Mutating an antibody Fv against a YHS domain-containing protein

The antibody covers a surface of β-strands and flanking helices, where exposed aromatic side chains lie among several arginines. The target is a YHS domain-containing protein from Burkholderiaceae, and the sequence may represent just one of its domains. All structures and binding effects here are computed, with no experimental measurement behind them.

Target sequence: MARNQRDTPPLKDGEYWATCKERSPMAAILNGHGAVFPQSRMTVRDGWAYFMRDGKEVWRCNARYAAFNFTIQDA

Starting Fv: VH: QVQLQQPGAELVKPGASVKLSCKASGYTFTFANMNWVKQRPGQGLEWIGNVFPLDGYTNYNEKFKNKATLTVDTSSSTAYMQLSSLTSDDSAFYYCVRTDHRGLAYWGQGTLVTVSA VL: EIVMTQAAPSVPVTPGESVSISCRSSKSLFLTPAINGLNWFLQRPGQSPQLLIYRISNRYSGVPDRFSGSGSETAFTLRTSRVEAEDVGVYYCMQDLRQPFTFGSGTKLELK

Backbone model:
Amino acid sequence: MARNQRDTPPLKDGEYWATCKERSPMAAILNGHGAVFPQSRMTVRDGWAYFMRDGKEVWRCNARYAAFNFTIQDA
Amino acid sequence: QVQLQQPGAELVKPGASVKLSCKASGYTFTFANMNWVKQRPGQGLEWIGNVFPLDGYTNYNEKFKNKATLTVDTSSSTAYMQLSSLTSDDSAFYYCVRTDHRGLAYWGQGTLVTVSA
Amino acid sequence: EIVMTQAAPSVPVTPGESVSISCRSSKSLFLTPAINGLNWFLQRPGQSPQLLIYRISNRYSGVPDRFSGSGSETAFTLRTSRVEAEDVGVYYCMQDLRQPFTFGSGTKLELK
């Protein structure tokens, strides 16, 4: 079944907090989000989401992936 | 294992269009951008654009915005690139490339498009 | 658009030599001191490009530890400390910090 484009607008370039939806570190690791767990600062730029902890980039992904898979709040 | 299967070659006439396919396996197709890259024989690499298969959202290099159209069919895990109004400048290898957290990590074998006068 | 420049189109080498390949960008490839978008690819004859180094200095899976990367702001270097025959090919630097993503023109490593 082909997927349709969703109504969700793209995240604007900017600064955010990204919180994992997983409730445990093991669940986050299994979903590939272990580096972000439980939350991290997230910078969106030119289609990328960069995840930061303690002044270091810990992960990055497609910004649209981030919008679907994390709880996002303006920083 | 991630695999991106592309046909080896396409022979097309000037002025026509061609639709190149990239069949993906070994990962969740909808969760990773699919990129397309052009390489003229013996020359460098140019990023054409990408598509996010979950919602079909596309980004194009401005240079290719009127040449290439990127689409996906999620039911078959296949990405497509249509090239229109073909000229000899379009003769090249075209690669599909899956993005992950390391960038352009997984490359197809490429399709050689030959536009013959 | 960020222009990526590889000044040397080829570097002839003898097996066992150490070599460096340089790349410059027309703009900084650092979004912050902790975030960059400089990558290196190797294309062996008859093959598609393969990711070699990502984010300046991280080796991709399966890349031998004789390969290393370094750089800052707009000047970047790929080094291999002991060239082997399978290292022959074209090396491309590439930025994925800003769209459109752009590649250098390539530096061919060839045996003398």

Numbering runs sequentially along each chain rather than following an antibody scheme. Antibody residues carry the prefix VH or VL, and unprefixed residues belong to the target. Each candidate is made from, and compared with, the template, which is the best design so far.

1. The first candidate combines VH L54->F in CDR-H2 with VL A34->G in CDR-L1. The leucine rests against F68 on a target helix, while the alanine grazes M52, G55, K56 and E57. Predicted affinity is much lower, and the starting design remains the template. The model cannot place this antibody reliably, so there are no new contacts to explain the loss.

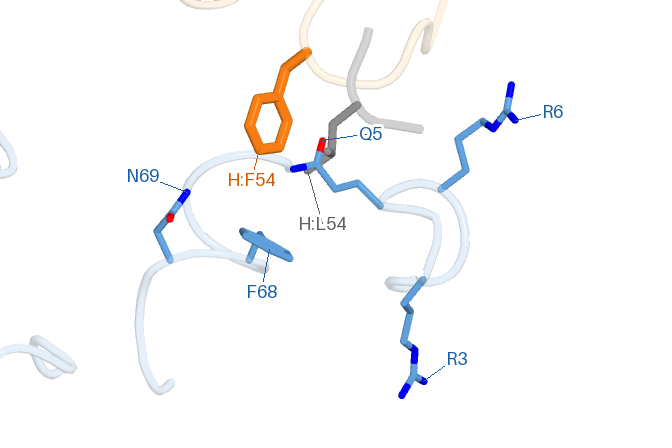
VH L54->F near target Q5, R6 and F68, with the old side chain gray, the new one orange and target residues blue. In every panel, a dashed line is a polar contact in that particular model; the text goes by what most predictions agree on, which may be fewer bonds.

2. VH L54->F, beside F68, is now paired with VL R98->I, which removes a CDR-L3 positive charge lying close to R45. The result is a large predicted loss, again without a dependable pose. Relieving charge repulsion ought to help in principle, but any such benefit is invisible in this pairing.

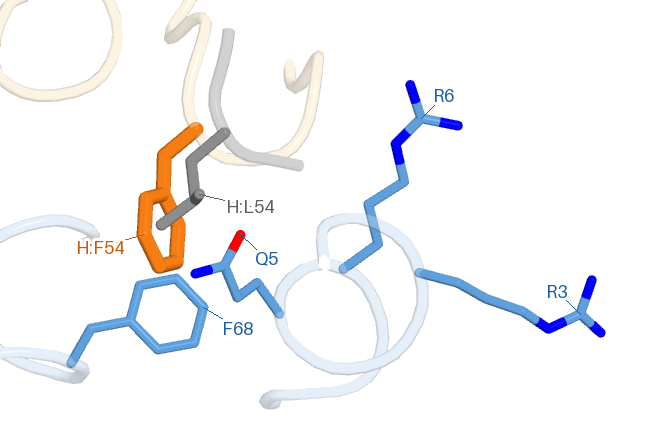
VH L54->F with target R3, Q5, R6 and F68.

3. The same VH L54->F is joined by VH N33->D in CDR-H1, where the asparagine lies against N62. The modelled interface improves, and both mutations enter the template. VH D33 accepts a hydrogen bond from N62, and VH F54 contacts Q5 as well as F68, although VL D96 loses its backbone hydrogen bond to W48. A carboxylate is a good partner for an amide and may secure a pose that accommodates the larger ring. Phenylalanine here is evidently not harmful in every setting.

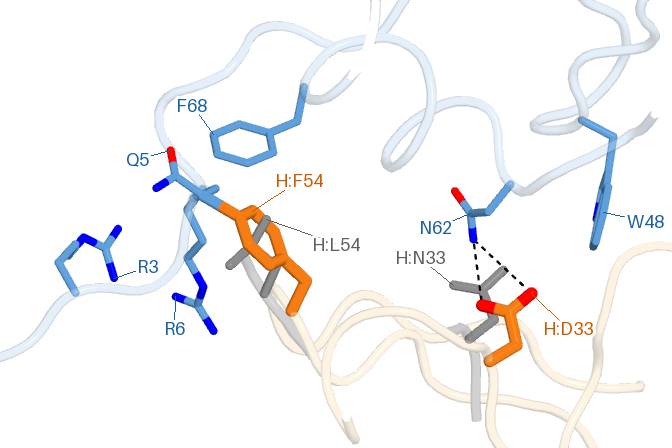
VH L54->F and VH N33->D with target Q5, N62 and F68.

4. This candidate carries VH D55->Y, VL L31->G and VL R55->I. The aspartate forms a salt bridge with R64 and a backbone hydrogen bond to R6, and the leucine sits against R45 and Y50. The CDR-L2 arginine pairs with E57 and lies alongside R60. By the model, the antibody is far less likely to bind, and no trustworthy complex emerges. Removing two salt bridges and a hydrophobic contact together is probably too costly.

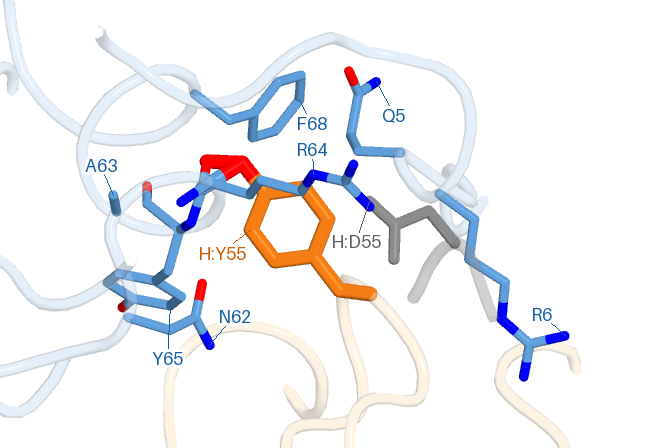
VH D55->Y with target Q5, R6 and R64.

5. Next come VH T99->A, VL N36->S and VL R55->N. The CDR-H3 threonine touches W48, the asparagine makes a backbone hydrogen bond to R60, and the arginine bridges to E57. Predicted affinity falls sharply, and the binding position becomes uncertain. Every replacement is smaller, and asparagine cannot supply the charge that complements E57, either of which could contribute.

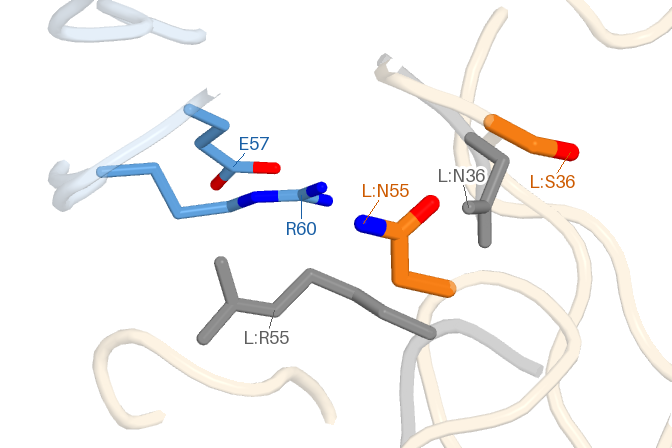
VL R55->N and VL N36->S with target E57 and R60.

6. VH T99->Q changes the residue against W48, while VH A32->H and VL T32->N change positions with no steady target contact. There is a predicted gain, and the template takes all three. VH Q99 keeps the contact with W48, VL N32 brushes M52, and VL A34 now rests on K56. VH H32 still has no steady partner. The longer glutamine may fit the indole better, or CDR-L1 may sit more closely, but no mutation is tested alone.

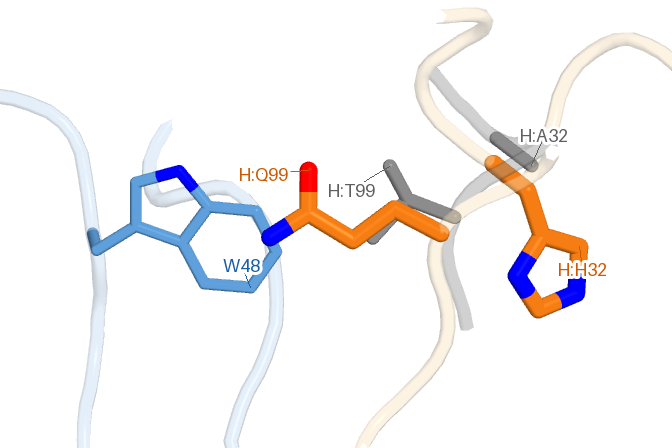
VH T99->Q and VH A32->H with target W48.

7. VH D33->Y replaces the hydrogen-bond partner of N62, alongside VH T30->A and VH G56->S, both out of steady contact. The modelled interface deteriorates markedly. The tyrosine touches N62 without bonding to it. VH F31 and VH F52 gain contact with F68, but VH F52 leaves Y65 and VH D55 packs less closely on R64. VL D96 trades a salt bridge with R60 for its earlier bond to W48. These scattered changes suggest that the bulky ring shifts the whole antibody.

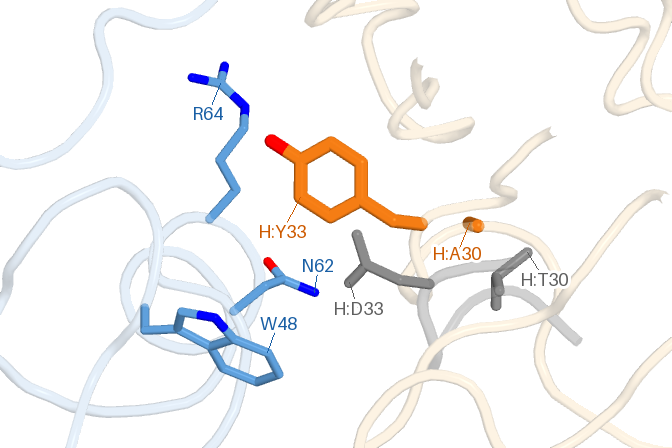
VH D33->Y and VH T30->A with target W48, N62 and R64.

8. The mutations are VH Y57->F, at a ring lying against R64; VL A34->G, beside K56; and VL F101->Y, which starts without a steady contact. This candidate is more likely to bind, by the model, and becomes the template. VH F57 stays against R64, so that contact needs no hydroxyl, and VL Y101 just reaches W48. VL G34 makes a main-chain hydrogen bond with the backbone of E57, perhaps because glycine lets the loop approach the strand. The same glycine appears in candidate 1, so its effect seems to depend on the accompanying residues.

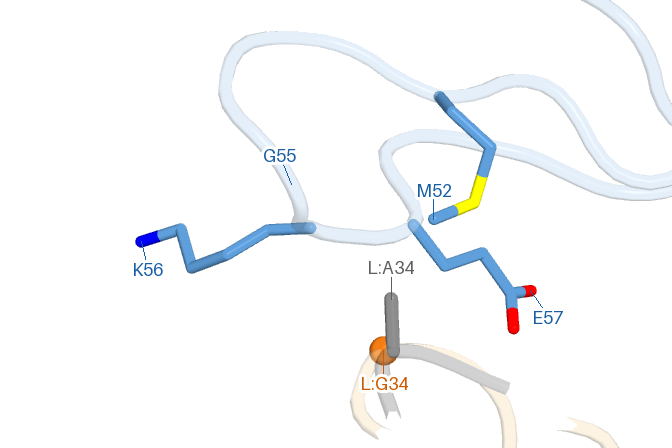
VL A34->G with target M52, G55, K56 and E57.

9. VH F54->L restores leucine at the contact with Q5 and F68. With it come VL N36->R, at the backbone bond to R60, and VL Y101->L, at the edge of W48. A large predicted loss follows. VH L54 merely grazes R6, VL L101 has no steady contact, and VL L31 slips off Y50. VL R36 preserves the backbone bond but adds positive charge to a basic neighborhood. The lost aromatic contacts and the added charge are both plausible causes.

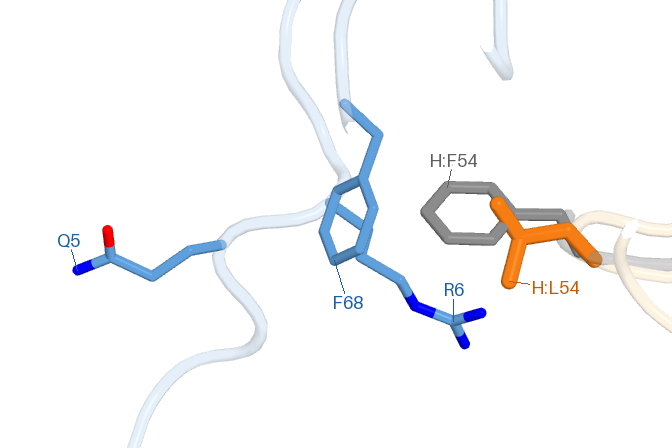
VH F54->L with target Q5, R6 and F68.

10. VH D33->Y, VL L31->G and VL N36->S together alter the partners of N62, of R45 and Y50, and of R60. Predicted affinity is far lower, with no reliable pose. Each mutation has already appeared in another rejected combination, which casts suspicion on all three without separating their effects.

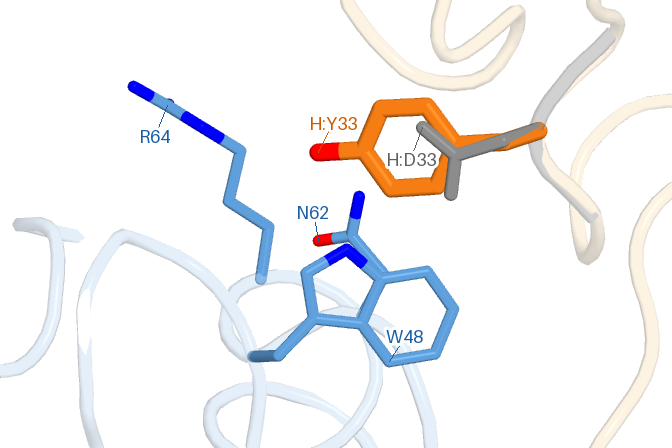
VH D33->Y, overlaid on the template's pose, with target W48, N62 and R64.

11. This candidate has VH F52->L, VL L31->F and VL D96->N. The phenylalanine spans N62, R64 and Y65, the leucine covers R45 and Y50, and the aspartate pairs with R60. The modelled interface deteriorates greatly. VH L52 no longer reaches Y65, and VL F31 touches T43 and R45 but misses Y50. Neutral VL N96 only skims R60, which also loses its packing with VL R55. Two tyrosine contacts and a salt bridge disappear, probably sharing responsibility.

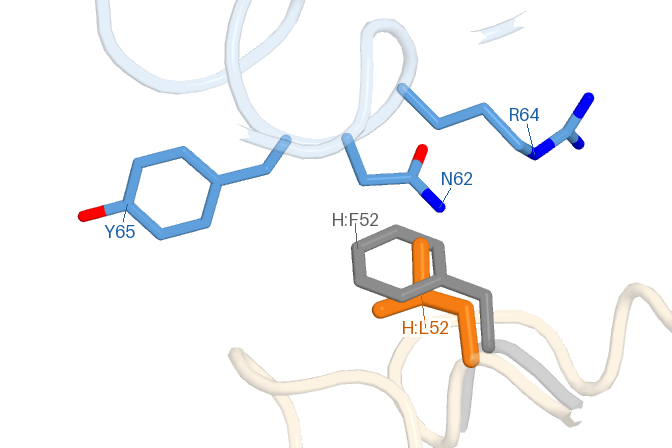
VH F52->L with target N62, R64 and Y65.

12. VH F54->S removes the ring against Q5 and F68, VL G34->D changes the residue bonded to the E57 backbone, and VL Y101->R changes a light contact with W48. The model finds this antibody much less likely to bind and gives it no settled position. Serine offers little hydrophobic surface, and aspartate may crowd the strand or repel E57.

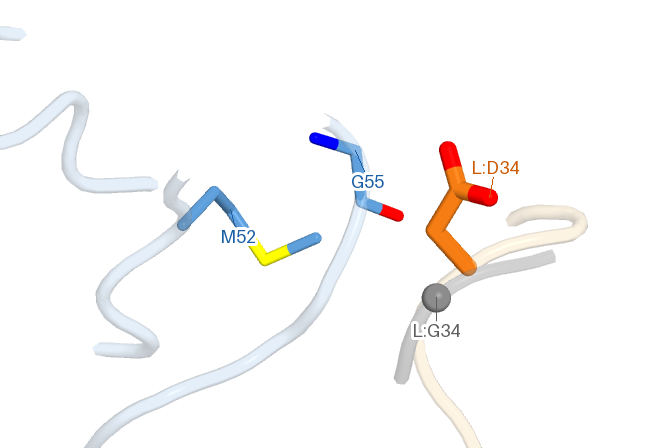
VL G34->D with target M52 and G55.

13. VH F54->D puts a charge at the contact with Q5 and F68, while VL D96->N neutralizes the partner of R60. The predicted loss is large, and no credible pose remains. A carboxylate is probably a poor neighbor for F68, and asparagine, though shaped like aspartate, cannot form a salt bridge.

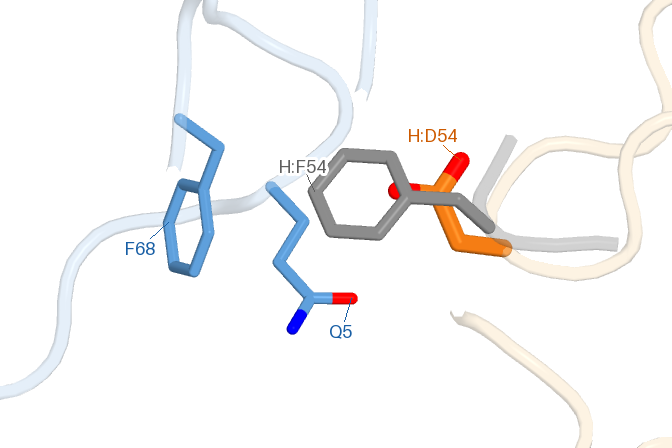
VH F54->D, overlaid on the template's pose, with target Q5 and F68.

14. VL L31->V shortens the side chain over R45 and Y50, and VL Y101->N replaces the ring bordering W48. Predicted affinity drops steeply. VL V31 retains R45 but loses Y50, VL N101 makes no steady contact, and VL I35 picks up T43. Since both valine and the larger phenylalanine miss Y50, leucine's particular shape may matter here.

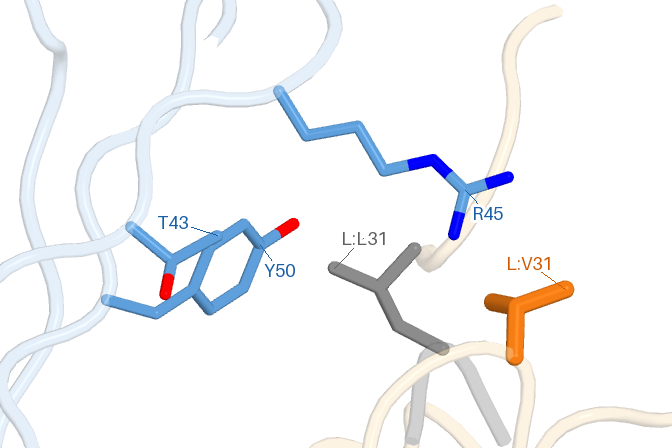
VL L31->V with target T43, R45 and Y50.

15. VH F31->M alters the contact with Y65, VL R55->G removes the side chain between E57 and R60, and VL Q99->V changes a residue grazing W48. The outcome is a predicted loss, though a more moderate one. Methionine still contacts Y65, but neither new VL residue touches the target steadily, and VL G34 loses its backbone bond. The arginine's salt bridge may therefore help hold E57 beside CDR-L1.

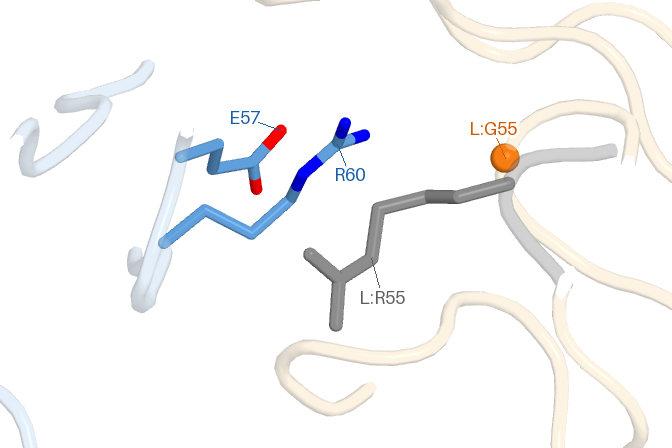
VL R55->G with target E57 and R60.

16. VH F52->I replaces the ring spanning N62, R64 and Y65, and VL L97->H replaces a marginal contact with Y50. By the model, binding is far less likely. VL H97 gains hydrogen bonds to R45, but VH I52 touches only N62, and VL R55 stops packing against R60. As with leucine, an aliphatic side chain seems unable to cover the helix as the flat ring does, and the new bonds do not rescue the candidate.

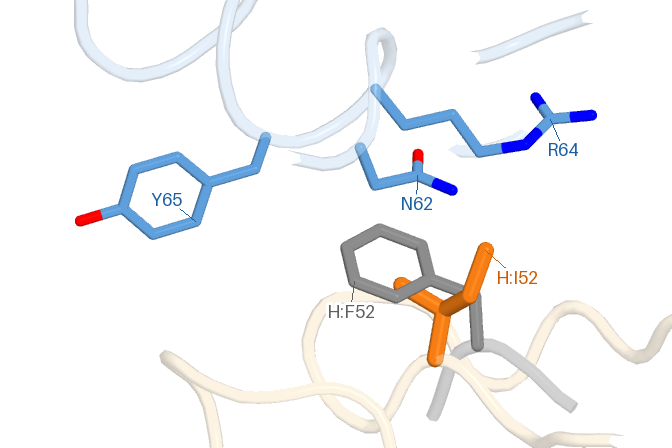
VH F52->I with target N62, R64 and Y65.

17. VL N32->T restores threonine at a faint contact with M52, and VL Y60->F removes a hydroxyl from a residue with no steady target contact. Predicted affinity is essentially unchanged, and the template stays. Threonine brushes M52 just as asparagine does, and VL F60 remains out of contact. This suggests that VL N32 contributes little to the gain in candidate 6.

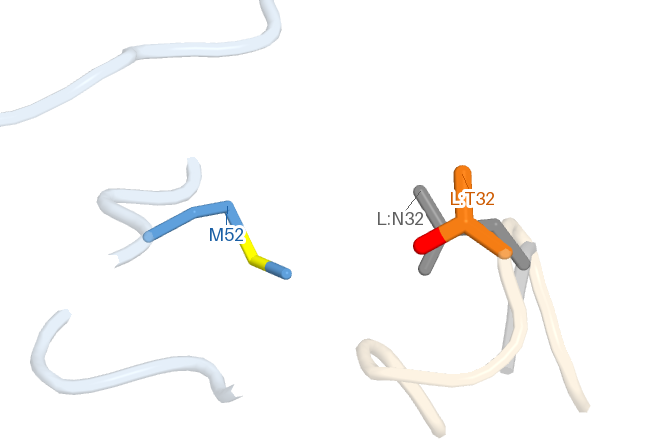
VL N32->T with target M52.

The best design overall is candidate 8, which has a confidently modelled interface and much higher predicted affinity than the start. It carries VH A32->H, VH N33->D, VH L54->F, VH Y57->F, VH T99->Q, VL T32->N, VL A34->G and VL F101->Y.

Final Fv: VH: QVQLQQPGAELVKPGASVKLSCKASGYTFTFHDMNWVKQRPGQGLEWIGNVFPFDGFTNYNEKFKNKATLTVDTSSSTAYMQLSSLTSDDSAFYYCVRQDHRGLAYWGQGTLVTVSA VL: EIVMTQAAPSVPVTPGESVSISCRSSKSLFLNPGINGLNWFLQRPGQSPQLLIYRISNRYSGVPDRFSGSGSETAFTLRTSRVEAEDVGVYYCMQDLRQPYTFGSGTKLELK

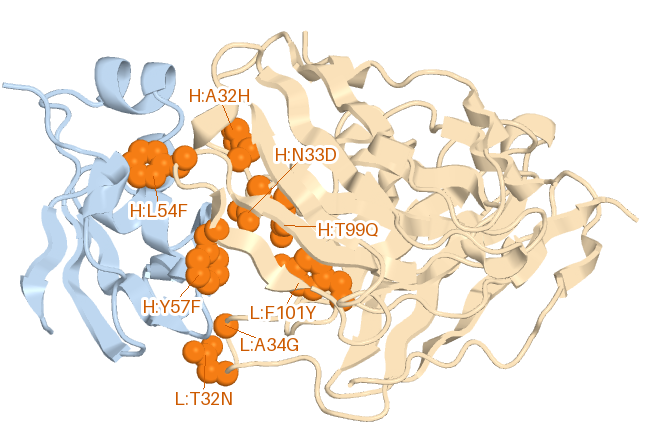
The final complex, with the target pale blue, the antibody pale orange and side chains that differ from the start as orange spheres.

Along the target's helices, the predictions favor aromatic rings: VH F52 across N62, R64 and Y65, VH F54 against Q5 and F68, and VH F57 on R64. Y65 also meets VH F31, where methionine can keep the contact. On the strands, they favor medium-sized aliphatic residues, with VL L31 over R45 and Y50 and VL I35 over Y50 and M52. VH Q99 covers W48, and VH H101 lies against W59 and R60.

The favored polar partners are VH D33 for N62, VH D55 for R64, VL D96 for R60 and VL R55 for E57, supported by backbone hydrogen bonds from VL G34 to E57 and VL N36 to R60. Because mutations are tested in groups, individual assignments remain inferences. With that caution, the predictions argue against bulk at VH 33, nonaromatic residues at VH 52 and VH 54, resizing VL L31, adding charge at VL 34, and removing any of the three salt bridges.